Reshaping a nanobody against a CMP/dCMP-type deaminase domain-containing protein

The target is a CMP/dCMP-type deaminase domain-containing protein, or possibly one domain of it: METTDADLIKRAAEALNPQQLADGSWVADVGAAVEAGDGTVHTGASVGGYLSVCAEQSALSQMVSRTGPVLRRVVAVWADPDGGALHVLPPCGRCREFLRVLRQENLDAIVVLGPDHRTTLRELLPVHGWHAEQV

The starting binder is a nanobody of 121 residues: QVQLVESGGGLVQAGGSLRLSCAASGFTVSTYVMWWYRQAPGKEREWVAAISARDGSTWYADSVKGRFTISRDNAKNTVYLQMNSLKPEDTAVYYCNVLVITGGIPVGDYWGQGTQVTVSA

Modelled complex:
């Protein structure tokens, strides 16, 4: 039995807990969910500020501590504070590389972009790693 | 107080149609994503369809795409699931669901009591 991408989106939303810090930055205004290779789902929330942590990084850190580094799916969401509308966010460039460096095979992981819209990390990070060309 | 009451289930022959209703109270249906799920005997609950809070965009599980349509009537504060070309595999209890988010914080995951849909061969 498969958990759907819509279910994963809902799990990511459960991690939301937006609070504004004294410097005006936000924590937990983005929630994320990851599905591990063993089918378990782990969630995390963002920490804003100068040394920020993306929600995807937070969720992945939970996954690694609980089951290991094998990623099957990832999704992140933001909720409109006024109306509760839910937005699915693509991972930022830092998060894309964070997911890859954990394990090269994570390039085959599914990045959920909506309830019936998905891609792979490979599609989102076609050139990666350190490459040097002398110019 | 958030409540969801499903109705419109029943017995129907394969190829037939049913429209399920989810009457909501305690919140406005256009404020949140509204979800339909179903659960067949001995199986885990599975997602069926969703309708967006913002523009009313709709999403469907692959197993029902092209056959089911989710919609809402904001004046009646009601969400519908139009089910066409029904198959015996669609036999299940159908649930309406909402995750209520206030100020960006999830405050409750609410489910209706469910309505039985039985599709005979």

The site on the target takes in a helix carrying A6, D7, K10, A13 and E14, the loop from L16 to P18, a stretch of strand and loop from A79 to H87, and the loop residues P115 and D116. Numbering runs sequentially along each chain, without an antibody scheme.

Every structure and every effect on binding described here is a prediction from computation, not a measurement. Each design modifies the best one so far, called the working design. At first that is the starting nanobody, which the calculation cannot place reliably on the target.

Problem: What happens with W to I at position 59, in the binder's CDR2?

Solution: The swap is predicted to be deleterious. Neither version has a dependable position on the target, so contacts cannot explain why. W59 stays.

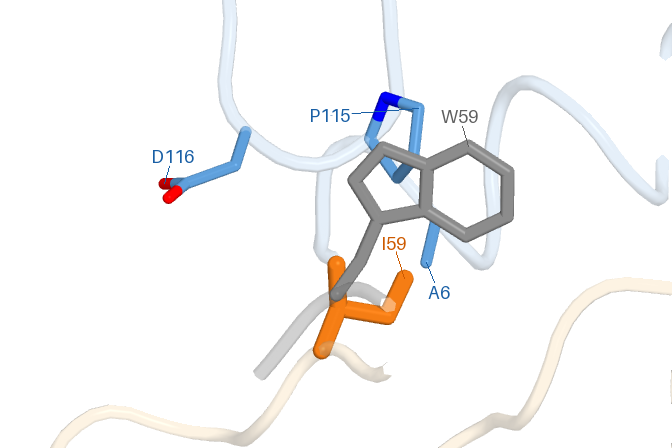
W to I at position 59, with the old side chain in gray, the new one in orange and target A6, P115 and D116 in blue. Each close-up shows one of several predicted models, with close polar atoms joined by dashes; some don't hold up in repeat predictions, and the text doesn't count them.

Problem: How does W to E at position 35, in CDR1, fare together with I to Y at position 105, in CDR3?

Solution: The calculation disfavors the pair, and both are dropped. The binding geometry remains uncertain, and the effects of the two swaps cannot be separated.

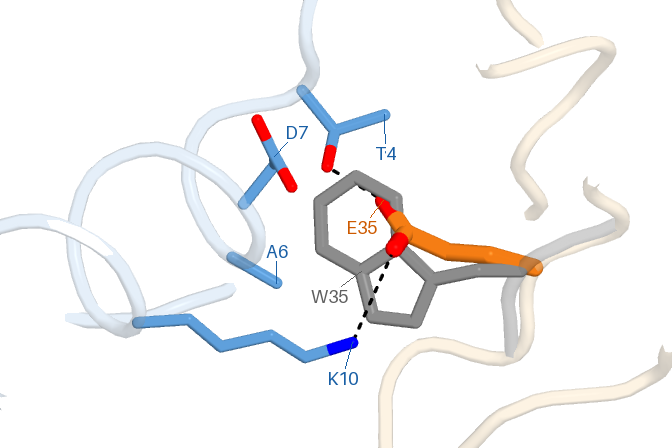
W to E at position 35 near target T4, A6, D7 and K10, with the old binder overlaid on the new pose.

Problem: What does P to F at position 106, in CDR3, do?

Solution: The predicted effect is strongly positive, and this becomes the working design. The nanobody now has a well-defined placement, with its F106 lying against target A13 and E14 and forming a backbone-to-backbone hydrogen bond with target L16. The ring plausibly supplies a broad nonpolar surface to cover the helix. Removing proline may also free the loop to fit.

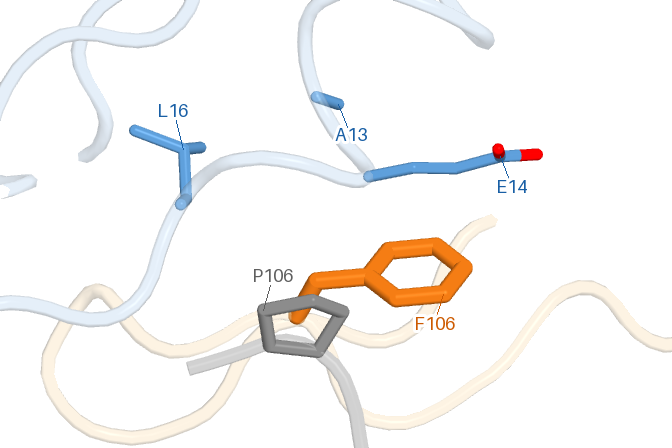
P to F at position 106 beside target A13, E14 and L16.

Problem: What about G to D at position 104 with I to L at position 105, both in CDR3?

Solution: These swaps are expected to hurt badly and are discarded. Binder G104 had grazed target L16 to P18 and A79 to P81, while binder I105 rested on target P18. The variant has no reliable placement. Aspartate may crowd that space or repel target D80, though the leucine could contribute too.

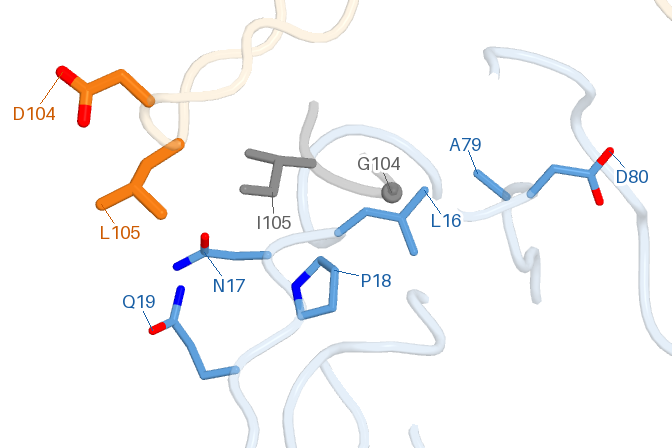
G to D at position 104 and I to L at position 105, overlaid on the earlier pose near target L16 to Q19, A79 and D80.

Problem: How does F to Y at position 106 compare?

Solution: It is predicted to be neutral, so F106 stays. Tyrosine keeps the contacts with target A13, E14 and L16, suggesting that its hydroxyl is simply tolerated. A salt bridge appears between binder R54 and target D80 without a net benefit.

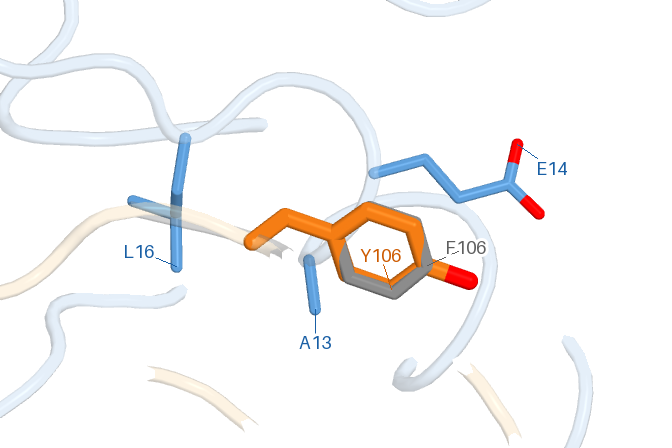
F to Y at position 106 with target A13, E14 and L16.

Problem: What follows from L to R at position 99, in CDR3?

Solution: The predicted effect is strongly negative, and L99 is retained. That leucine sits against target K10, whereas the arginine variant cannot be placed with confidence. Lysine's hydrocarbon stem suits a nonpolar neighbor, and its positive tip probably repels arginine.

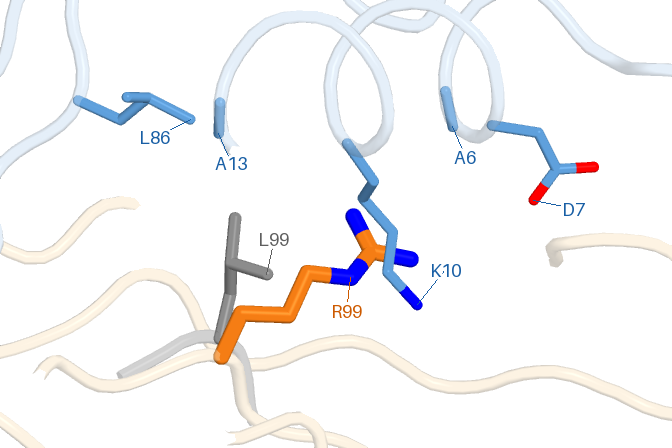
L to R at position 99, overlaid on the earlier pose near target A6, D7, K10, A13 and L86.

Problem: What if A to Y at position 53, in CDR2, accompanies I to Y at position 101, in CDR3?

Solution: The calculation heavily disfavors this design, so neither swap is kept. Binder A53 had touched target A85, and binder I101 had touched target A79. With the tyrosines, the pose becomes uncertain. Too much bulk is a reasonable guess, but either ring could be responsible.

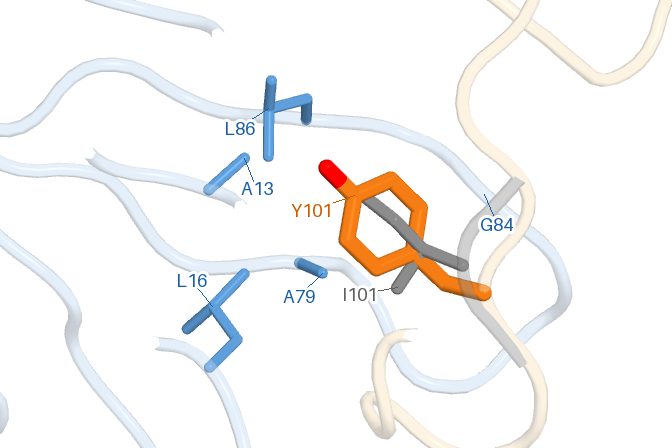
I to Y at position 101 among target A13, L16, A79, G84 and L86.

Problem: What is the effect of W to Q at position 35?

Solution: It is predicted to be highly deleterious, and W35 remains. The tryptophan covers target A6 and K10 on the helix, and with glutamine the nanobody loses its defined placement. A smaller, polar side chain probably cannot replace that flat surface, which also fits the earlier design carrying glutamate here.

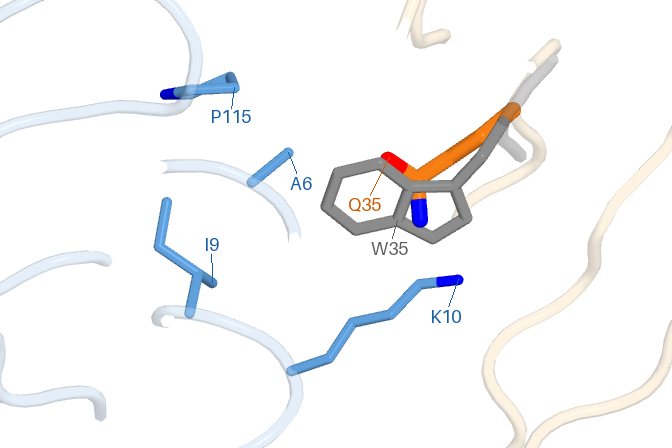
W to Q at position 35 near target A6, I9, K10 and P115.

Problem: How does R to Y at position 54, in CDR2, combine with I to R at position 105?

Solution: The pair is predicted to be beneficial, and both swaps enter the working design. Binder position 54 trades a hydrogen bond to the backbone of target D82 for contact with target A85. Binder position 105, which had leaned on target P18, now hydrogen-bonds to that residue's backbone and to target N17.

Arginine's reach and hydrogen-bond donors seem suited to this loop, as does a ring to alanine's methyl group, but neither swap can be credited alone. The gain comes even though binder D109 moves near the similarly charged target E14.

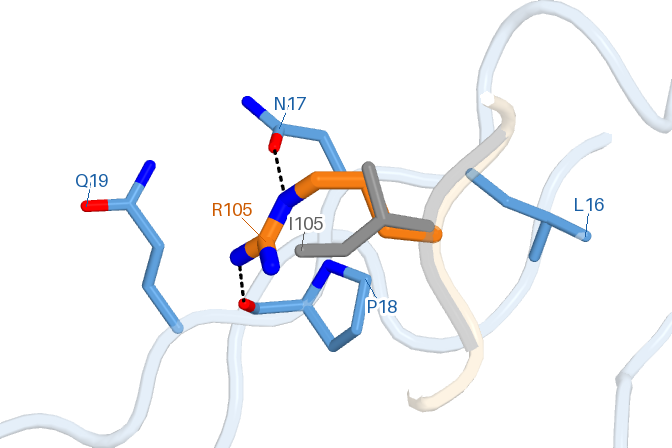
I to R at position 105 alongside target L16, N17, P18 and Q19.

Problem: What does A to N at position 53 bring?

Solution: It is expected to hurt, so A53 is kept. Asparagine replaces alanine's contact on target A85 with a hydrogen bond to the backbone of target G84, and binder Y32 loses its hold on that glycine. The larger side chain may disturb a close fit, costing more than the new bond returns.

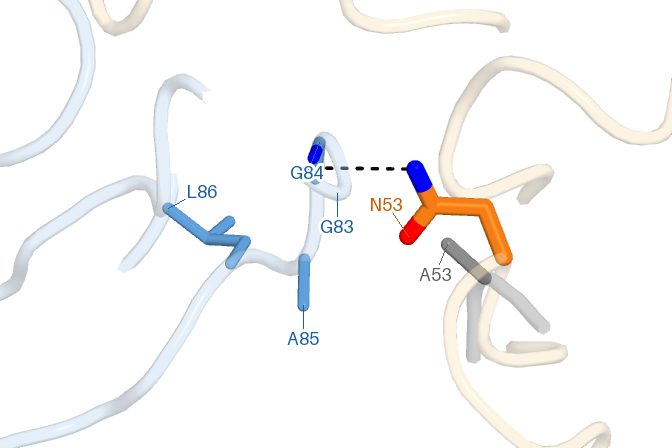
A to N at position 53 beside target G83, G84, A85 and L86.

Problem: How does V to D at position 33, in CDR1, fare?

Solution: The calculation favors it, and D33 joins the working design. Valine only brushed target L86. Aspartate hydrogen-bonds to that residue's backbone and nestles against target A85, while binder Y54 gains contact with target H87. A short carboxylate is a good acceptor for a backbone NH, which may explain the benefit.

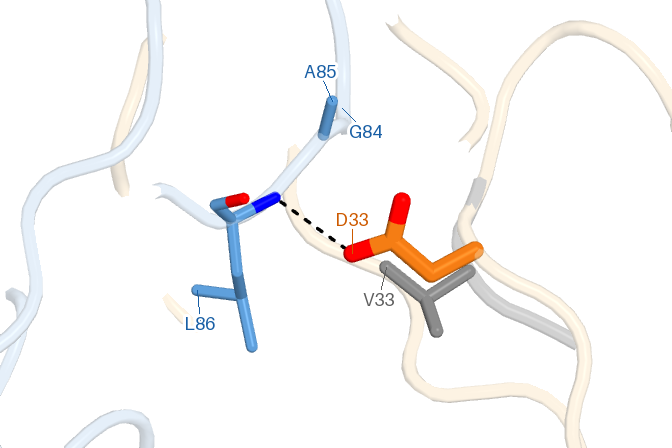
V to D at position 33 with target G84, A85 and L86.

Problem: What changes with F to L at position 106?

Solution: The predicted effect is neutral, and F106 stays. Leucine still covers target A13 and E14 but lacks the backbone bond to target L16. Binder R105 loses its hydrogen bonds to the target loop and binder W35 leaves target K10, while binder I101 picks up target G84. The contacts do not show why these changes even out, but an aromatic ring appears optional here.

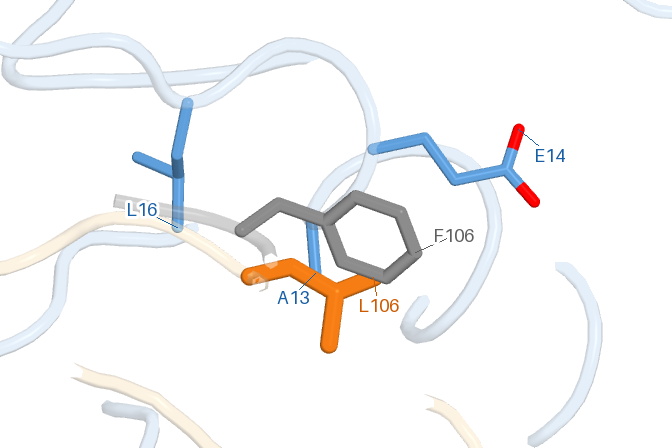
F to L at position 106 near target A13, E14 and L16.

Problem: What about W to F at position 59?

Solution: It is expected to make little difference, so W59 is retained. Both side chains rest against target P115 and D116. Aromatic rings often pair well with proline, which could be why phenylalanine substitutes where isoleucine did not, although isoleucine was tried in a nanobody with an uncertain pose.

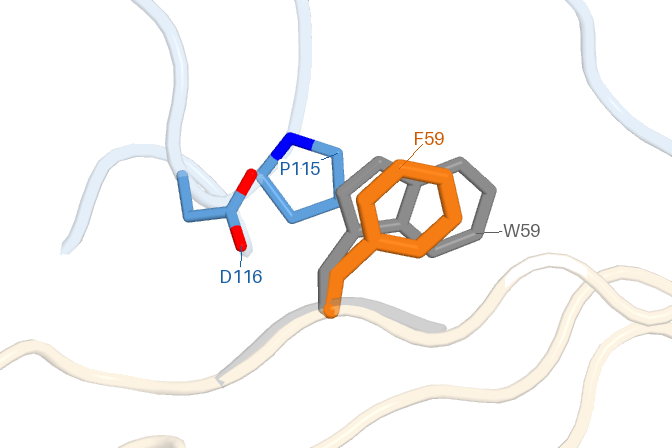
W to F at position 59 beside target P115 and D116.

Problem: What comes of D to F at position 33 plus F to N at position 106?

Solution: The predicted effect is severely negative, and both swaps are dropped. The working design holds target A85 and L86 through its D33, and target A13, E14 and L16 through its F106. The variant has no trustworthy pose. It removes both a hydrogen-bond acceptor and a nonpolar cover, and either loss might matter.

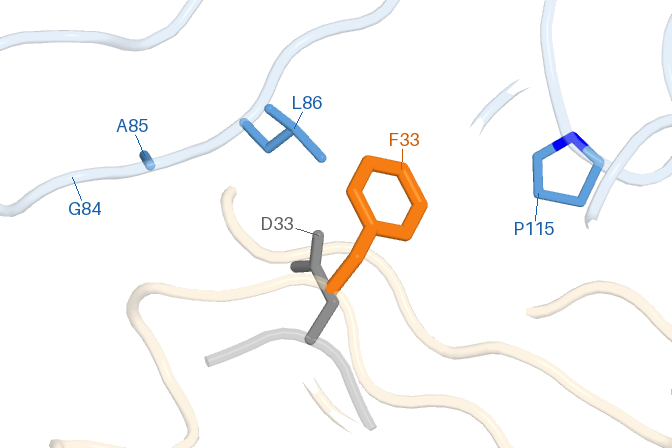
D to F at position 33 near target G84, A85, L86 and P115.

Problem: How does F to Y at position 106 behave now that the binder carries D33, Y54 and R105?

Solution: It is again predicted to be neutral, leaving the working design unchanged. Tyrosine preserves the contacts with target A13 and E14 and the backbone bond to target L16, so the two rings look interchangeable in both settings.

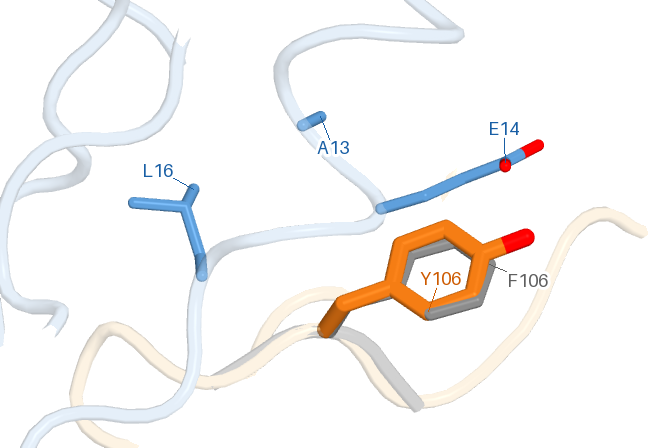
F to Y at position 106 alongside target A13, E14 and L16.

Problem: What does I to V at position 101 do?

Solution: The calculation has no real preference, and I101 stays. Isoleucine reaches target A79 and L86, while the shorter valine keeps only the former. The contact with target L86 seems to add little.

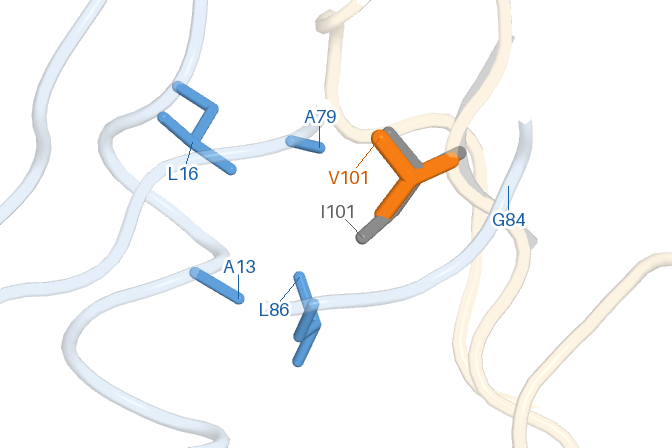
I to V at position 101 among target A13, L16, A79, G84 and L86.

Problem: What happens with F to E at position 106?

Solution: The swap is predicted to be strongly deleterious and is discarded. Glutamate gives up target A13, E14 and L16 and finds no stable partner, perhaps because target E14 repels it. Elsewhere, binder T31 and Y60 lose hydrogen bonds to target G84 and D116, respectively, and binder D33 slips off target A85. New contacts from binder T31 to target G83, and from binder I101 to target L16 and P18, do not compensate.

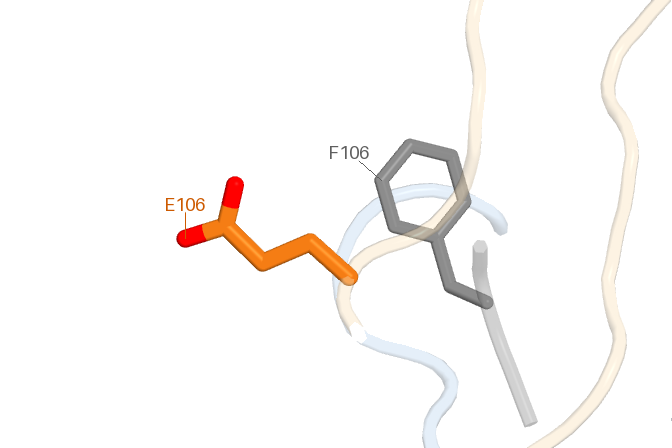
F to E at position 106, with the old binder overlaid on the new pose and no target residue near enough to draw.

Problem: What is the effect of D to Y at position 33?

Solution: It is expected to hurt considerably, so D33 remains. Tyrosine still hydrogen-bonds to the backbone of target L86, and it presses on that residue instead of target A85. Binder Y54 gains target A85, but binder T31 and Y32 lose their contacts with target G84, and binder W47 leaves target P115. The ring probably pushes its neighbors out of place, consistent with the earlier design carrying phenylalanine here.

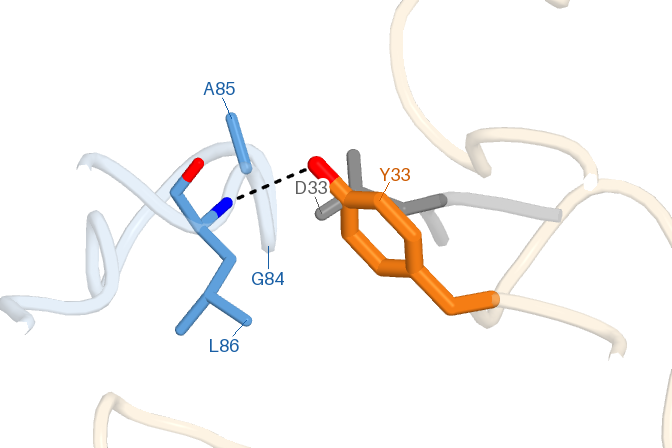
D to Y at position 33 beside target G84, A85 and L86.

The best design overall combines V to D at position 33, R to Y at position 54, I to R at position 105 and P to F at position 106. The calculation favors it greatly over the start and models its interface with confidence.

Its sequence is: QVQLVESGGGLVQAGGSLRLSCAASGFTVSTYDMWWYRQAPGKEREWVAAISAYDGSTWYADSVKGRFTISRDNAKNTVYLQMNSLKPEDTAVYYCNVLVITGGRFVGDYWGQGTQVTVSA

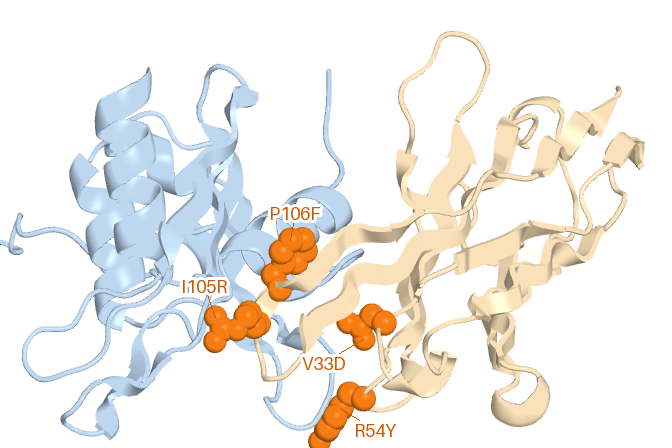
The whole final complex, with the target in pale blue, the binder in pale orange and side chains that differ from the start as orange spheres.

Along the target helix, the predictions favor nonpolar cover: binder W35 over target A6 and K10, binder L99 against target K10, and F, Y or L at binder position 106 over target A13 and E14. Polar contacts surround this patch in the model, though none was varied. Binder Y37 hydrogen-bonds to target D7, while target K10 forms a hydrogen bond with binder N97 and a salt bridge with binder D109.

Around target A79 to H87, the predictions favor compact binder residues: aspartate at 33 to meet the backbone, alanine at 53, and isoleucine or valine at 101. Binder Y54 and R105 are favored as a pair, reaching target H87 and the target loop at N17 and P18, respectively. Target P115 and D116 accept W or F at binder position 59, with further contacts from framework residues W47, Y60 and K65.

The predictions argue against a positive charge facing target K10, a negative charge facing target E14, smaller polar replacements for binder W35, rings at binder position 33 and extra bulk at binder position 53. More tentatively, they favor leaving binder G104 as glycine.